# Side-chain changes in a minibinder against the formate hydrogenlyase transcriptional activator

An arginine projecting from a helix, beside a glycine-rich loop, marked the site examined on the formate hydrogenlyase transcriptional activator of Gammaproteobacteria. More basic side chains and a patch of leucines lay nearby. All structures and outcomes here were computed by a structure prediction model, and real binding may differ.

Target sequence: MFPIFLPPLRERPEDIPLLVKSFTSKIAHRLGRNIDSIPADTLRQLSKMEWPGNVRELENVIERAVLLTRGNVLQLSLPDIDYPRFVSATPPETAVSTLREGEEEYQHIMRVLKETNGVIAGPRGAAQRLGLKRTTLLSRMKRLGIDKNDLL

Starting binder, 85 residues: GNPNEPGLYKFDRAEVIPMVDGYVSDYLVVVRELGPKASDEAKAALKREMLAYMVDDLKDDVSPALMREARRLADRRFDERVAAL

Folding the sequences together gives this model.
């Protein structure tokens, strides 16, 4: 009997939507979560990835996404993916005025911290939403005089 | 870093140890939101995610030896804090 060789997921991208739907349903049921839908953009993004860990890596990514999703629509968390527009788009035009830049930065960080209830780390945290490392966000909060304990 | 002996890395041990507690605290929020029905498997998955997040966030800024220590400490403190819930 010969072992069965399965091609890498990157060579069968049409299988990825089916696997994602299957893993999402199985894992959500196991974790007591109710995931009703998976965004088409999420499926498209997953289908384009290389998946060097193949099916095992895909299942792990989906498990993490289900665990950390707060609603009933799957929210993808890909720790190895850097979204250029979301994390590297700091155009010089946001530095029009030093005083205005500082006030705008303060209000933006405060708004995000309120949305995350003071949580900074992780996919649900403020650092991820701001496109910053946790350590960078903490340094900026210190410079701006922001104490997350004041958020109530 | 140590101002008298600037290292290759941005953070030294005295700075990293308190940061570990911050990562644990942030992820404990998620554990509490899962509630008392959260399985041991779900808590273990959350710990793995916290550890991966911390390693990625601190890589390049802490030495490999300090990273291993921080990882061991985060693992232990997560378990201690979850058991205390």
């Amino acid at each position: 009997m010969f072992p069965i060789f399965l091609p890498p997921l990157r060579e069968r991208p049409e299988d990825i939507p089916l696997l994602v739907k299957s893993f999402t349903s199985k894992i959500a049921h196991r974790l007591g979560r109710n995931i009703d839908s998976i965004p088409a953009d999420t499926l498209r993004q997953l289908s384009k990835m290389e998946w060097p860990g193949n099916v095992r890596e895909l299942e792990n990514v989906i498990e993490r996404a289900v665990l950390l999703t707060r609603g009933n629509v799957l929210q993808l968390s890909l720790p190895d993916i850097d979204y250029p527009r979301f994390v590297s788009a700091t155009p010089p035009e946001t530095a029009v005025s030093t005083l205005r830049e500082g006030e705008e930065e303060y209000q933006h960080i405060m708004r995000v911290l309120k949305e995350t209830n003071g949580v900074i780390a992780g996919p649900r945290g403020a650092a991820q939403r701001l496109g910053l490392k946790r350590t960078t966000l903490l340094s900026r909060m210190k410079r701006l005089g922001i104490d997350k304990n004041d958020l109530l | 870093g140590n101002p008298n002996e600037p290292g290759l890395y941005k953070f030294d041990r005295a700075e990293v140890i308190p940061m570990v507690d911050g990562y644990v605290s942030d992820y404990l929020v998620v554990v509490r939101e899962l509630g008392p029905k959260a399985s041991d498997e779900a808590k273990a998955a959350l710990k793995r995610e916290m550890l991966a997040y911390m390693v990625d966030d601190l890589k390049d800024d802490v030495s490999p030896a300090l990273m291993r220590e921080a990882r061991r400490l985060a693992d232990r403190r997560f378990d201690e804090r979850v058991a205390a819930l």

That arginine was the target's R134, and the loop ran from G118 to G125. The binder faced them mainly with helices 1 and 2. Each step made one mutation in the best design so far and was compared with that design.

## Contacts around the target's arginines

Step 1 made D26->S in helix 1. The aspartate had lain against the target's V119, I120 and A121, hydrogen-bonded to the backbone of the latter two, and formed salt bridges with R134 and K148. The calculation disfavored serine. No reliable binding pose emerged, probably because a short, neutral side chain could not replace those polar contacts.

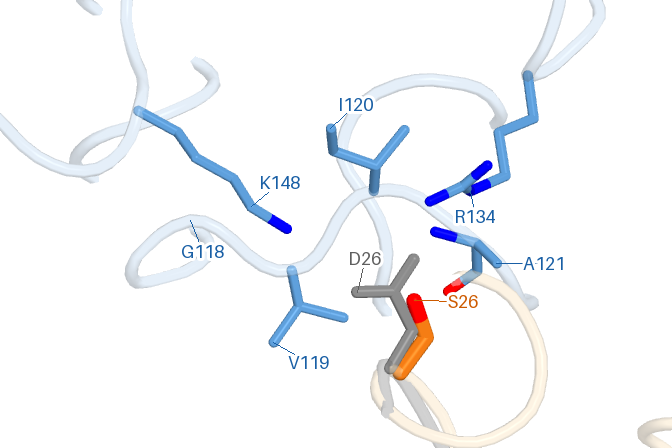
D26->S overlaid on the earlier pose, with the old side chain gray, the new one orange and target residues, including I120, A121, R134 and K148, blue. Dashes in these pictures mark polar contacts in a single prediction; the description keeps to bonds found in a majority of the models.

Step 2 replaced the same loop-binding aspartate through D26->L. This too was disfavored, and the binder could not be placed with confidence. Leucine is similar to aspartate in shape, which suggested that charge and hydrogen bonding mattered more than filling the space.

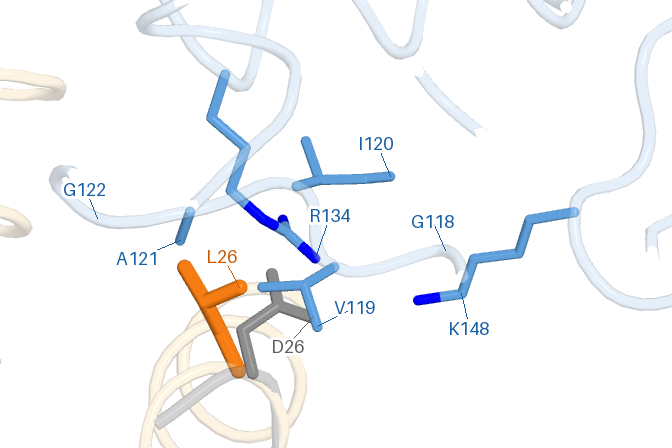
D26->L overlaid on the earlier pose, near target residues G118 to G122, R134 and K148.

In step 3, V30->S changed a helix 1 valine that had only grazed the target's L68 and R124. The calculation was indifferent, and valine was retained. Serine found no consistent partner, and several contacts shifted elsewhere. Neither small residue appeared to contribute much.

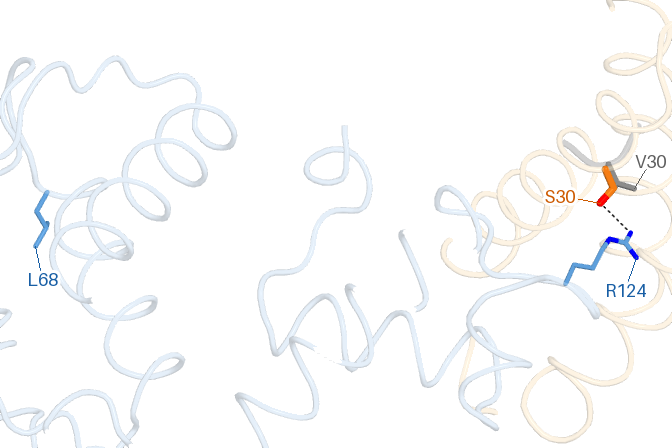
V30->S beside target residues L68 and R124.

Step 4, E41->K, reversed a helix 2 charge that had paired with the target's R30. The variant fared about the same and was not adopted. Lysine made no lasting contact, and salt bridges to the target's R64 and R70 also disappeared, so these outlying ion pairs seemed to count for little here.

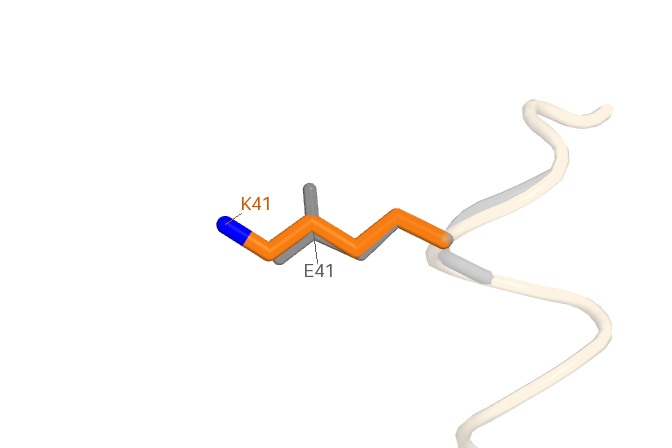
E41->K with the old binder overlaid on the new pose and no target residue near enough to draw.

Step 5 introduced Y23->E in helix 1, where the tyrosine had rested against the target's R134. Glutamate was disfavored by the calculation and gave no dependable pose. A complementary charge was apparently no substitute for a ring lying along the arginine.

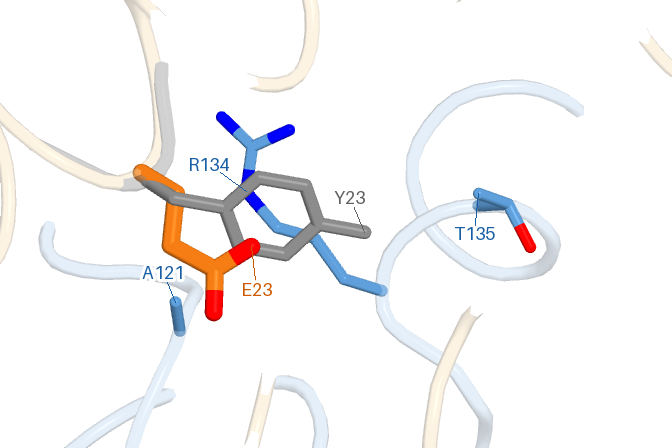
Y23->E overlaid on the earlier pose, near target residues A121, R134 and T135.

## The glycine-rich loop and the neighboring helix

Step 6 made V30->Y, at the valine that had brushed the target's L68 and R124. The calculation strongly favored it, and it became the best design so far. In a shifted pose, tyrosine lay along the target's G122, P123 and R124 and hydrogen-bonded to the backbone of A121, R124 and G125. It probably reached loop atoms that valine and serine could not, outweighing the loss of salt bridges to the target's R64 and R70.

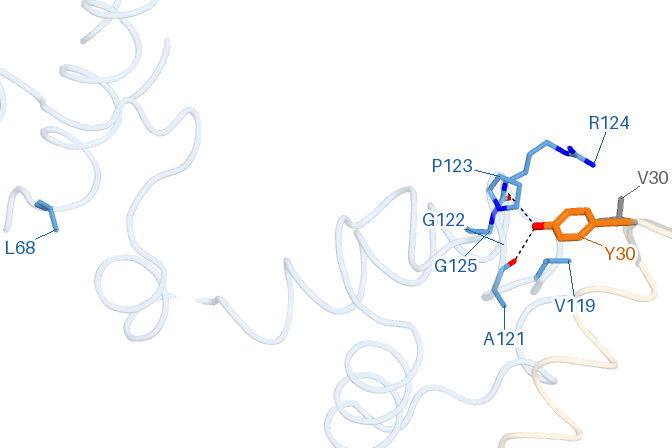
V30->Y with target residues L68, V119 and A121 to G125.

With Y30 in the binder, step 7 repeated D26->L, removing the aspartate that linked the target's loop to R134 and K148. The mutation was strongly disfavored. No trustworthy pose remained, suggesting that the new tyrosine could not compensate for the carboxylate.

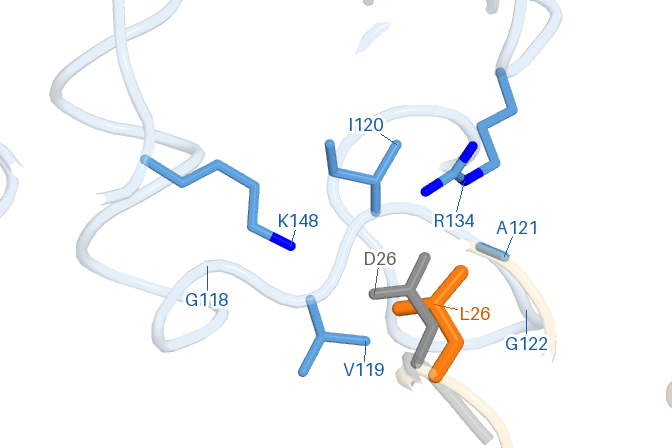
D26->L overlaid on the earlier pose, beside target residues G118 to G122, R134 and K148.

Step 8, Y23->F, took the hydroxyl off the ring that touched the target's R134. The calculation disfavored the change. Phenylalanine contacted the target's A121 and R134, but the pose moved and the binder's Y30 lost part of its hold on the loop. The hydroxyl may have helped to position the binder.

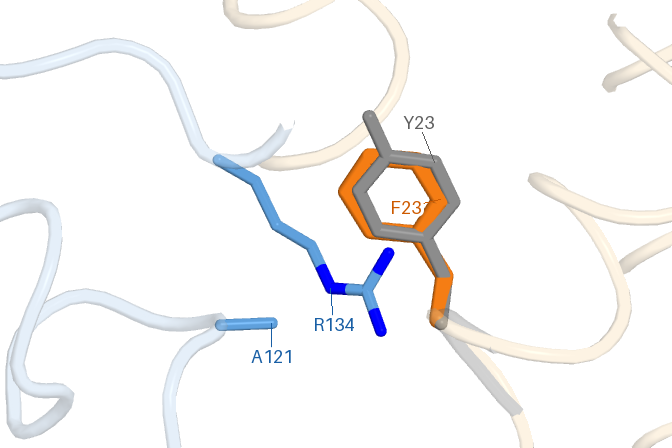
Y23->F near target residues A121 and R134, with the old binder overlaid on the new pose.

In step 9, D57->A altered a helix 2 aspartate that had touched the target's K133 and R134 and hydrogen-bonded to the backbone of R134 and T135. Alanine was heavily disfavored, leaving the binder's placement uncertain. The carboxylate had likely served as a second anchor on the target's backbone, a role a methyl group cannot fill.

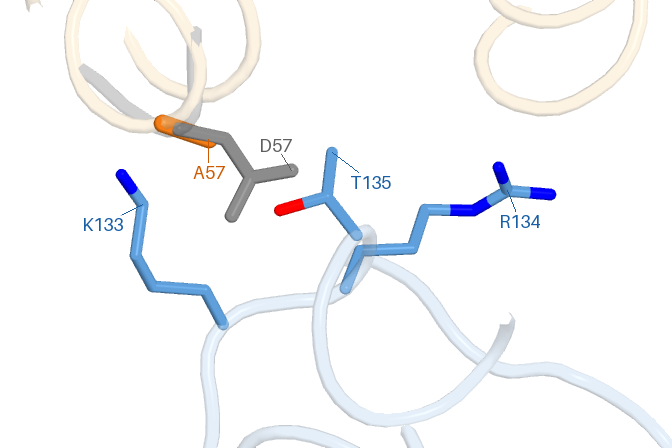
D57->A overlaid on the earlier pose, with target residues K133, R134 and T135.

Step 10 tried Y23->T, again at the ring beside the target's R134, and was disfavored by the calculation. Threonine hydrogen-bonded to that arginine, whose salt bridge switched from the binder's D26 to its D57. Together, the substitutions here suggested that the whole tyrosine helped to keep neighboring contacts aligned.

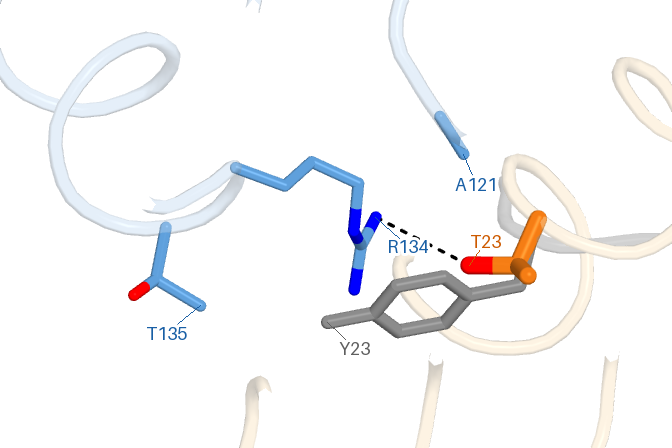
Y23->T with target residues A121, R134 and T135.

Step 11 made F11->H in a binder loop, where phenylalanine had leaned on the target's T135. The calculation disfavored histidine. It made only glancing contact, perhaps because a smaller, more polar ring suited the threonine's methyl group less well.

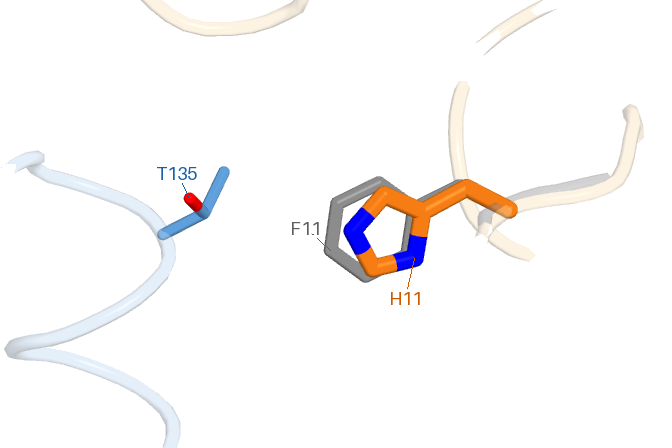
F11->H beside target residue T135.

## The loop's flanks and the leucine patch

Step 12, E49->D, shortened a helix 2 glutamate that had been touching the target's P123. It was favored by the calculation and carried forward. Aspartate formed a salt bridge with the target's R64, while the binder's E33, L34 and E41 gained contacts with the target's R70, L67 and R30, respectively. The shorter acid may have let this flank settle closer.

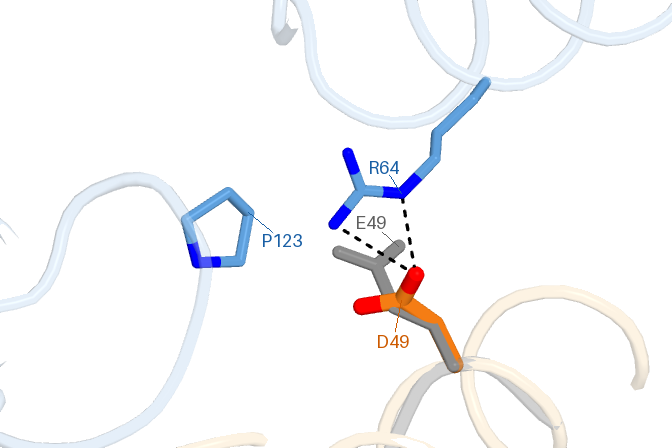
E49->D near target residues R64 and P123, with the old binder overlaid on the new pose.

In step 13, V29->A trimmed a helix 1 valine that had sat against the target's V119. The calculation favored alanine, which joined Y30 and D49 in the best design so far. It scarcely reached the target's V119, and no new contact explained the gain.

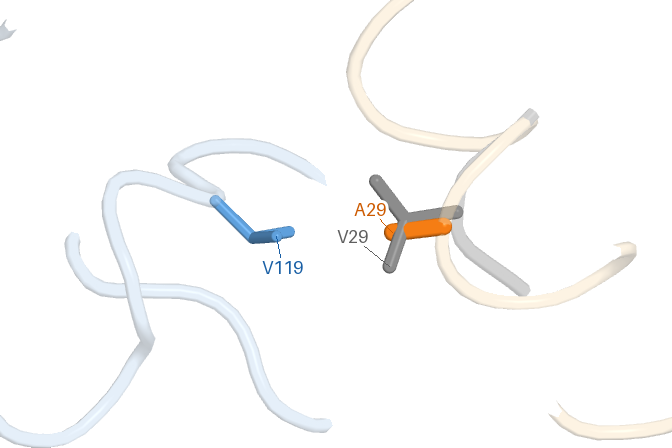
V29->A beside target residue V119.

Step 14 made D26->I, at the aspartate still bonded to the target's loop backbone, R134 and K148. Isoleucine was strongly disfavored and yielded no reliable pose. Like serine and leucine, it lacked the carboxylate that this basic pocket seemed to require.

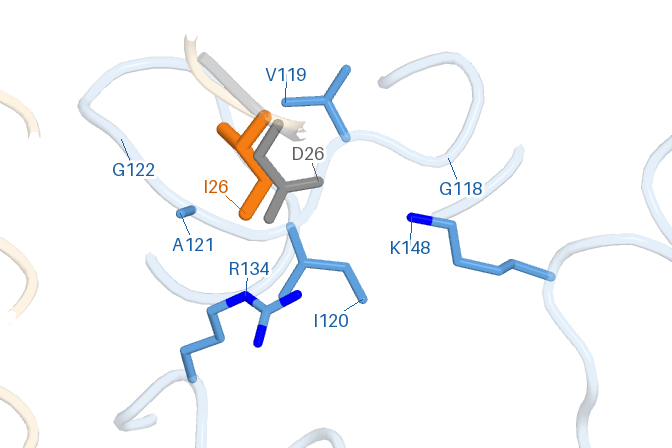
D26->I overlaid on the earlier pose, near target residues G118 to G122, R134 and K148.

Step 15, L34->I, moved the branch point of a helix 1 leucine that had contacted the target's L67. The calculation showed no clear preference, so leucine stayed. Isoleucine only skimmed the target's R33, L67 and L68, implying that a close fit mattered little here.

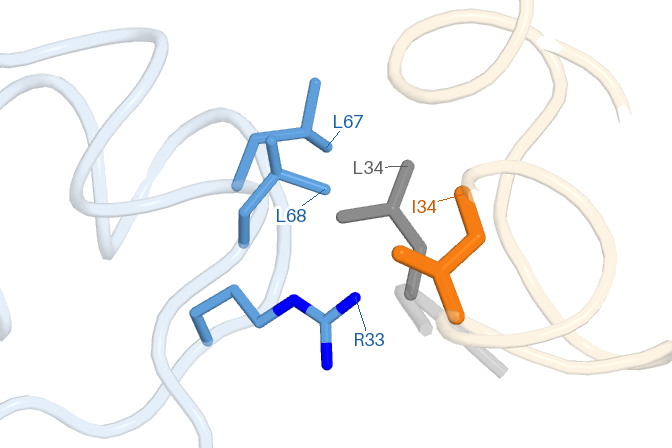
L34->I with target residues R33, L67 and L68.

Step 16 introduced Y27->H in helix 1, where tyrosine had covered the target's A121 and G122. The calculation strongly disfavored it. Histidine kept only the A121 contact, the pose shifted, and contacts with the target's R30, L67 and R70 were lost. The larger ring probably helped to seat the binder on the loop.

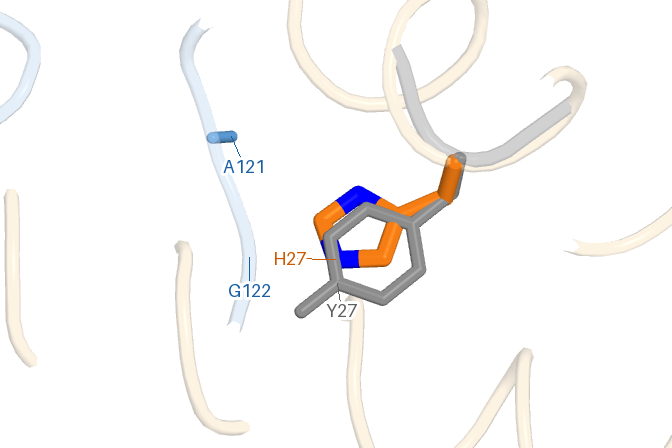
Y27->H near target residues A121 and G122, with the old binder overlaid on the new pose.

Step 17 exchanged the same loop-facing tyrosine through Y27->T. This was also disfavored by a wide margin. Threonine held no steady contact, the binder moved again, and its D26 lost a hydrogen bond to the target's I120. Both results pointed to a need for a broad ring over the flat glycine surface.

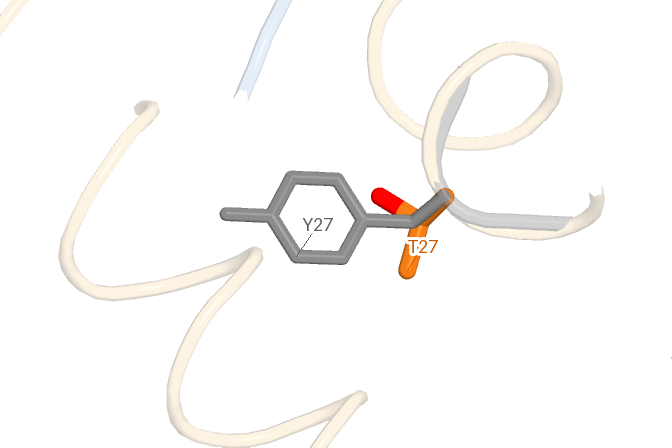
Y27->T with the old binder overlaid on the new pose and no target residue within drawing range.

In step 18, S39->K changed a serine in the loop between helices 1 and 2 that had hydrogen-bonded to the backbone of the target's L31. Lysine was disfavored. It bonded to the backbone of the target's H29 and L31 and touched L31 and G32, but the binder's L34 came away from the target's L67. Since step 15 had tolerated a looser contact there, the cause remained unclear.

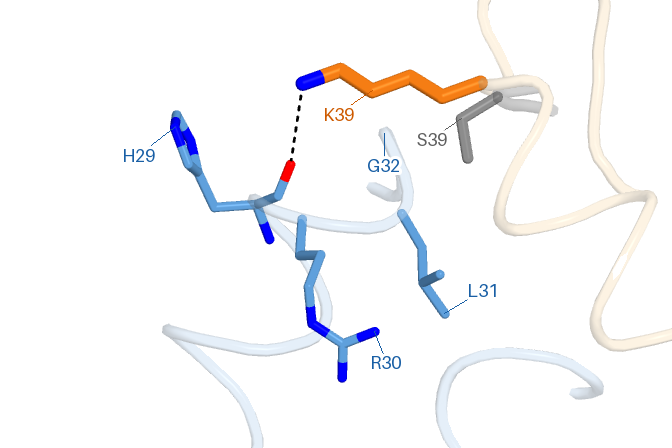
S39->K with target residues H29, R30, L31 and G32.

Step 19 made L46->M in helix 2, where leucine had only lightly touched the target's L68. The calculation disfavored methionine, although it settled against the target's L67 and L68 and the binder's S39 gained hydrogen bonds. The contacts did not account for this result.

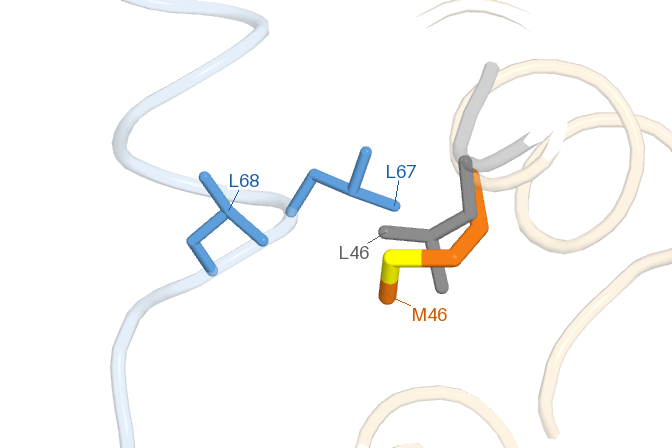
L46->M beside target residues L67 and L68.

## The whole interface

The best design overall came from step 13 and carried V29->A + V30->Y + E49->D. The calculation strongly favored it over the start, and its interface was predicted with confidence.

Final binder sequence: GNPNEPGLYKFDRAEVIPMVDGYVSDYLAYVRELGPKASDEAKAALKRDMLAYMVDDLKDDVSPALMREARRLADRRFDERVAAL

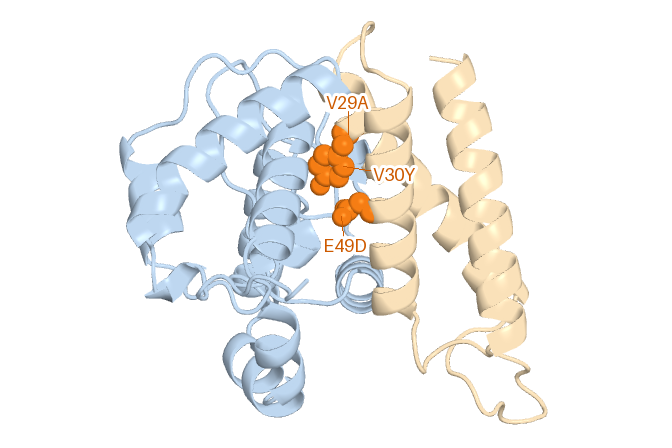
The final complex, with the target pale blue, the binder pale orange and side chains that differ from the start as orange spheres.

The predictions favored a binder that engaged the target's backbone at the glycine-rich loop and around R134. Aspartates at binder positions 26 and 57 supplied hydrogen bonds in basic surroundings. Tyrosines were preferred at position 23 against the arginine, at 27 over the loop, and at 30, where the side chain both packed and hydrogen-bonded. Smaller preferences went to phenylalanine at 11, alanine at 29, serine at 39, leucine at 46 and aspartate at 49, while positions 34 and 41 each tolerated the one alternative tried.

For predicted binding, the changes to avoid were neutral replacements for the binder's D26 or D57 and smaller side chains in place of its interface tyrosines. Extra contacts at the rim, as made by lysine at 39 and methionine at 46, were not enough to make a variant favored.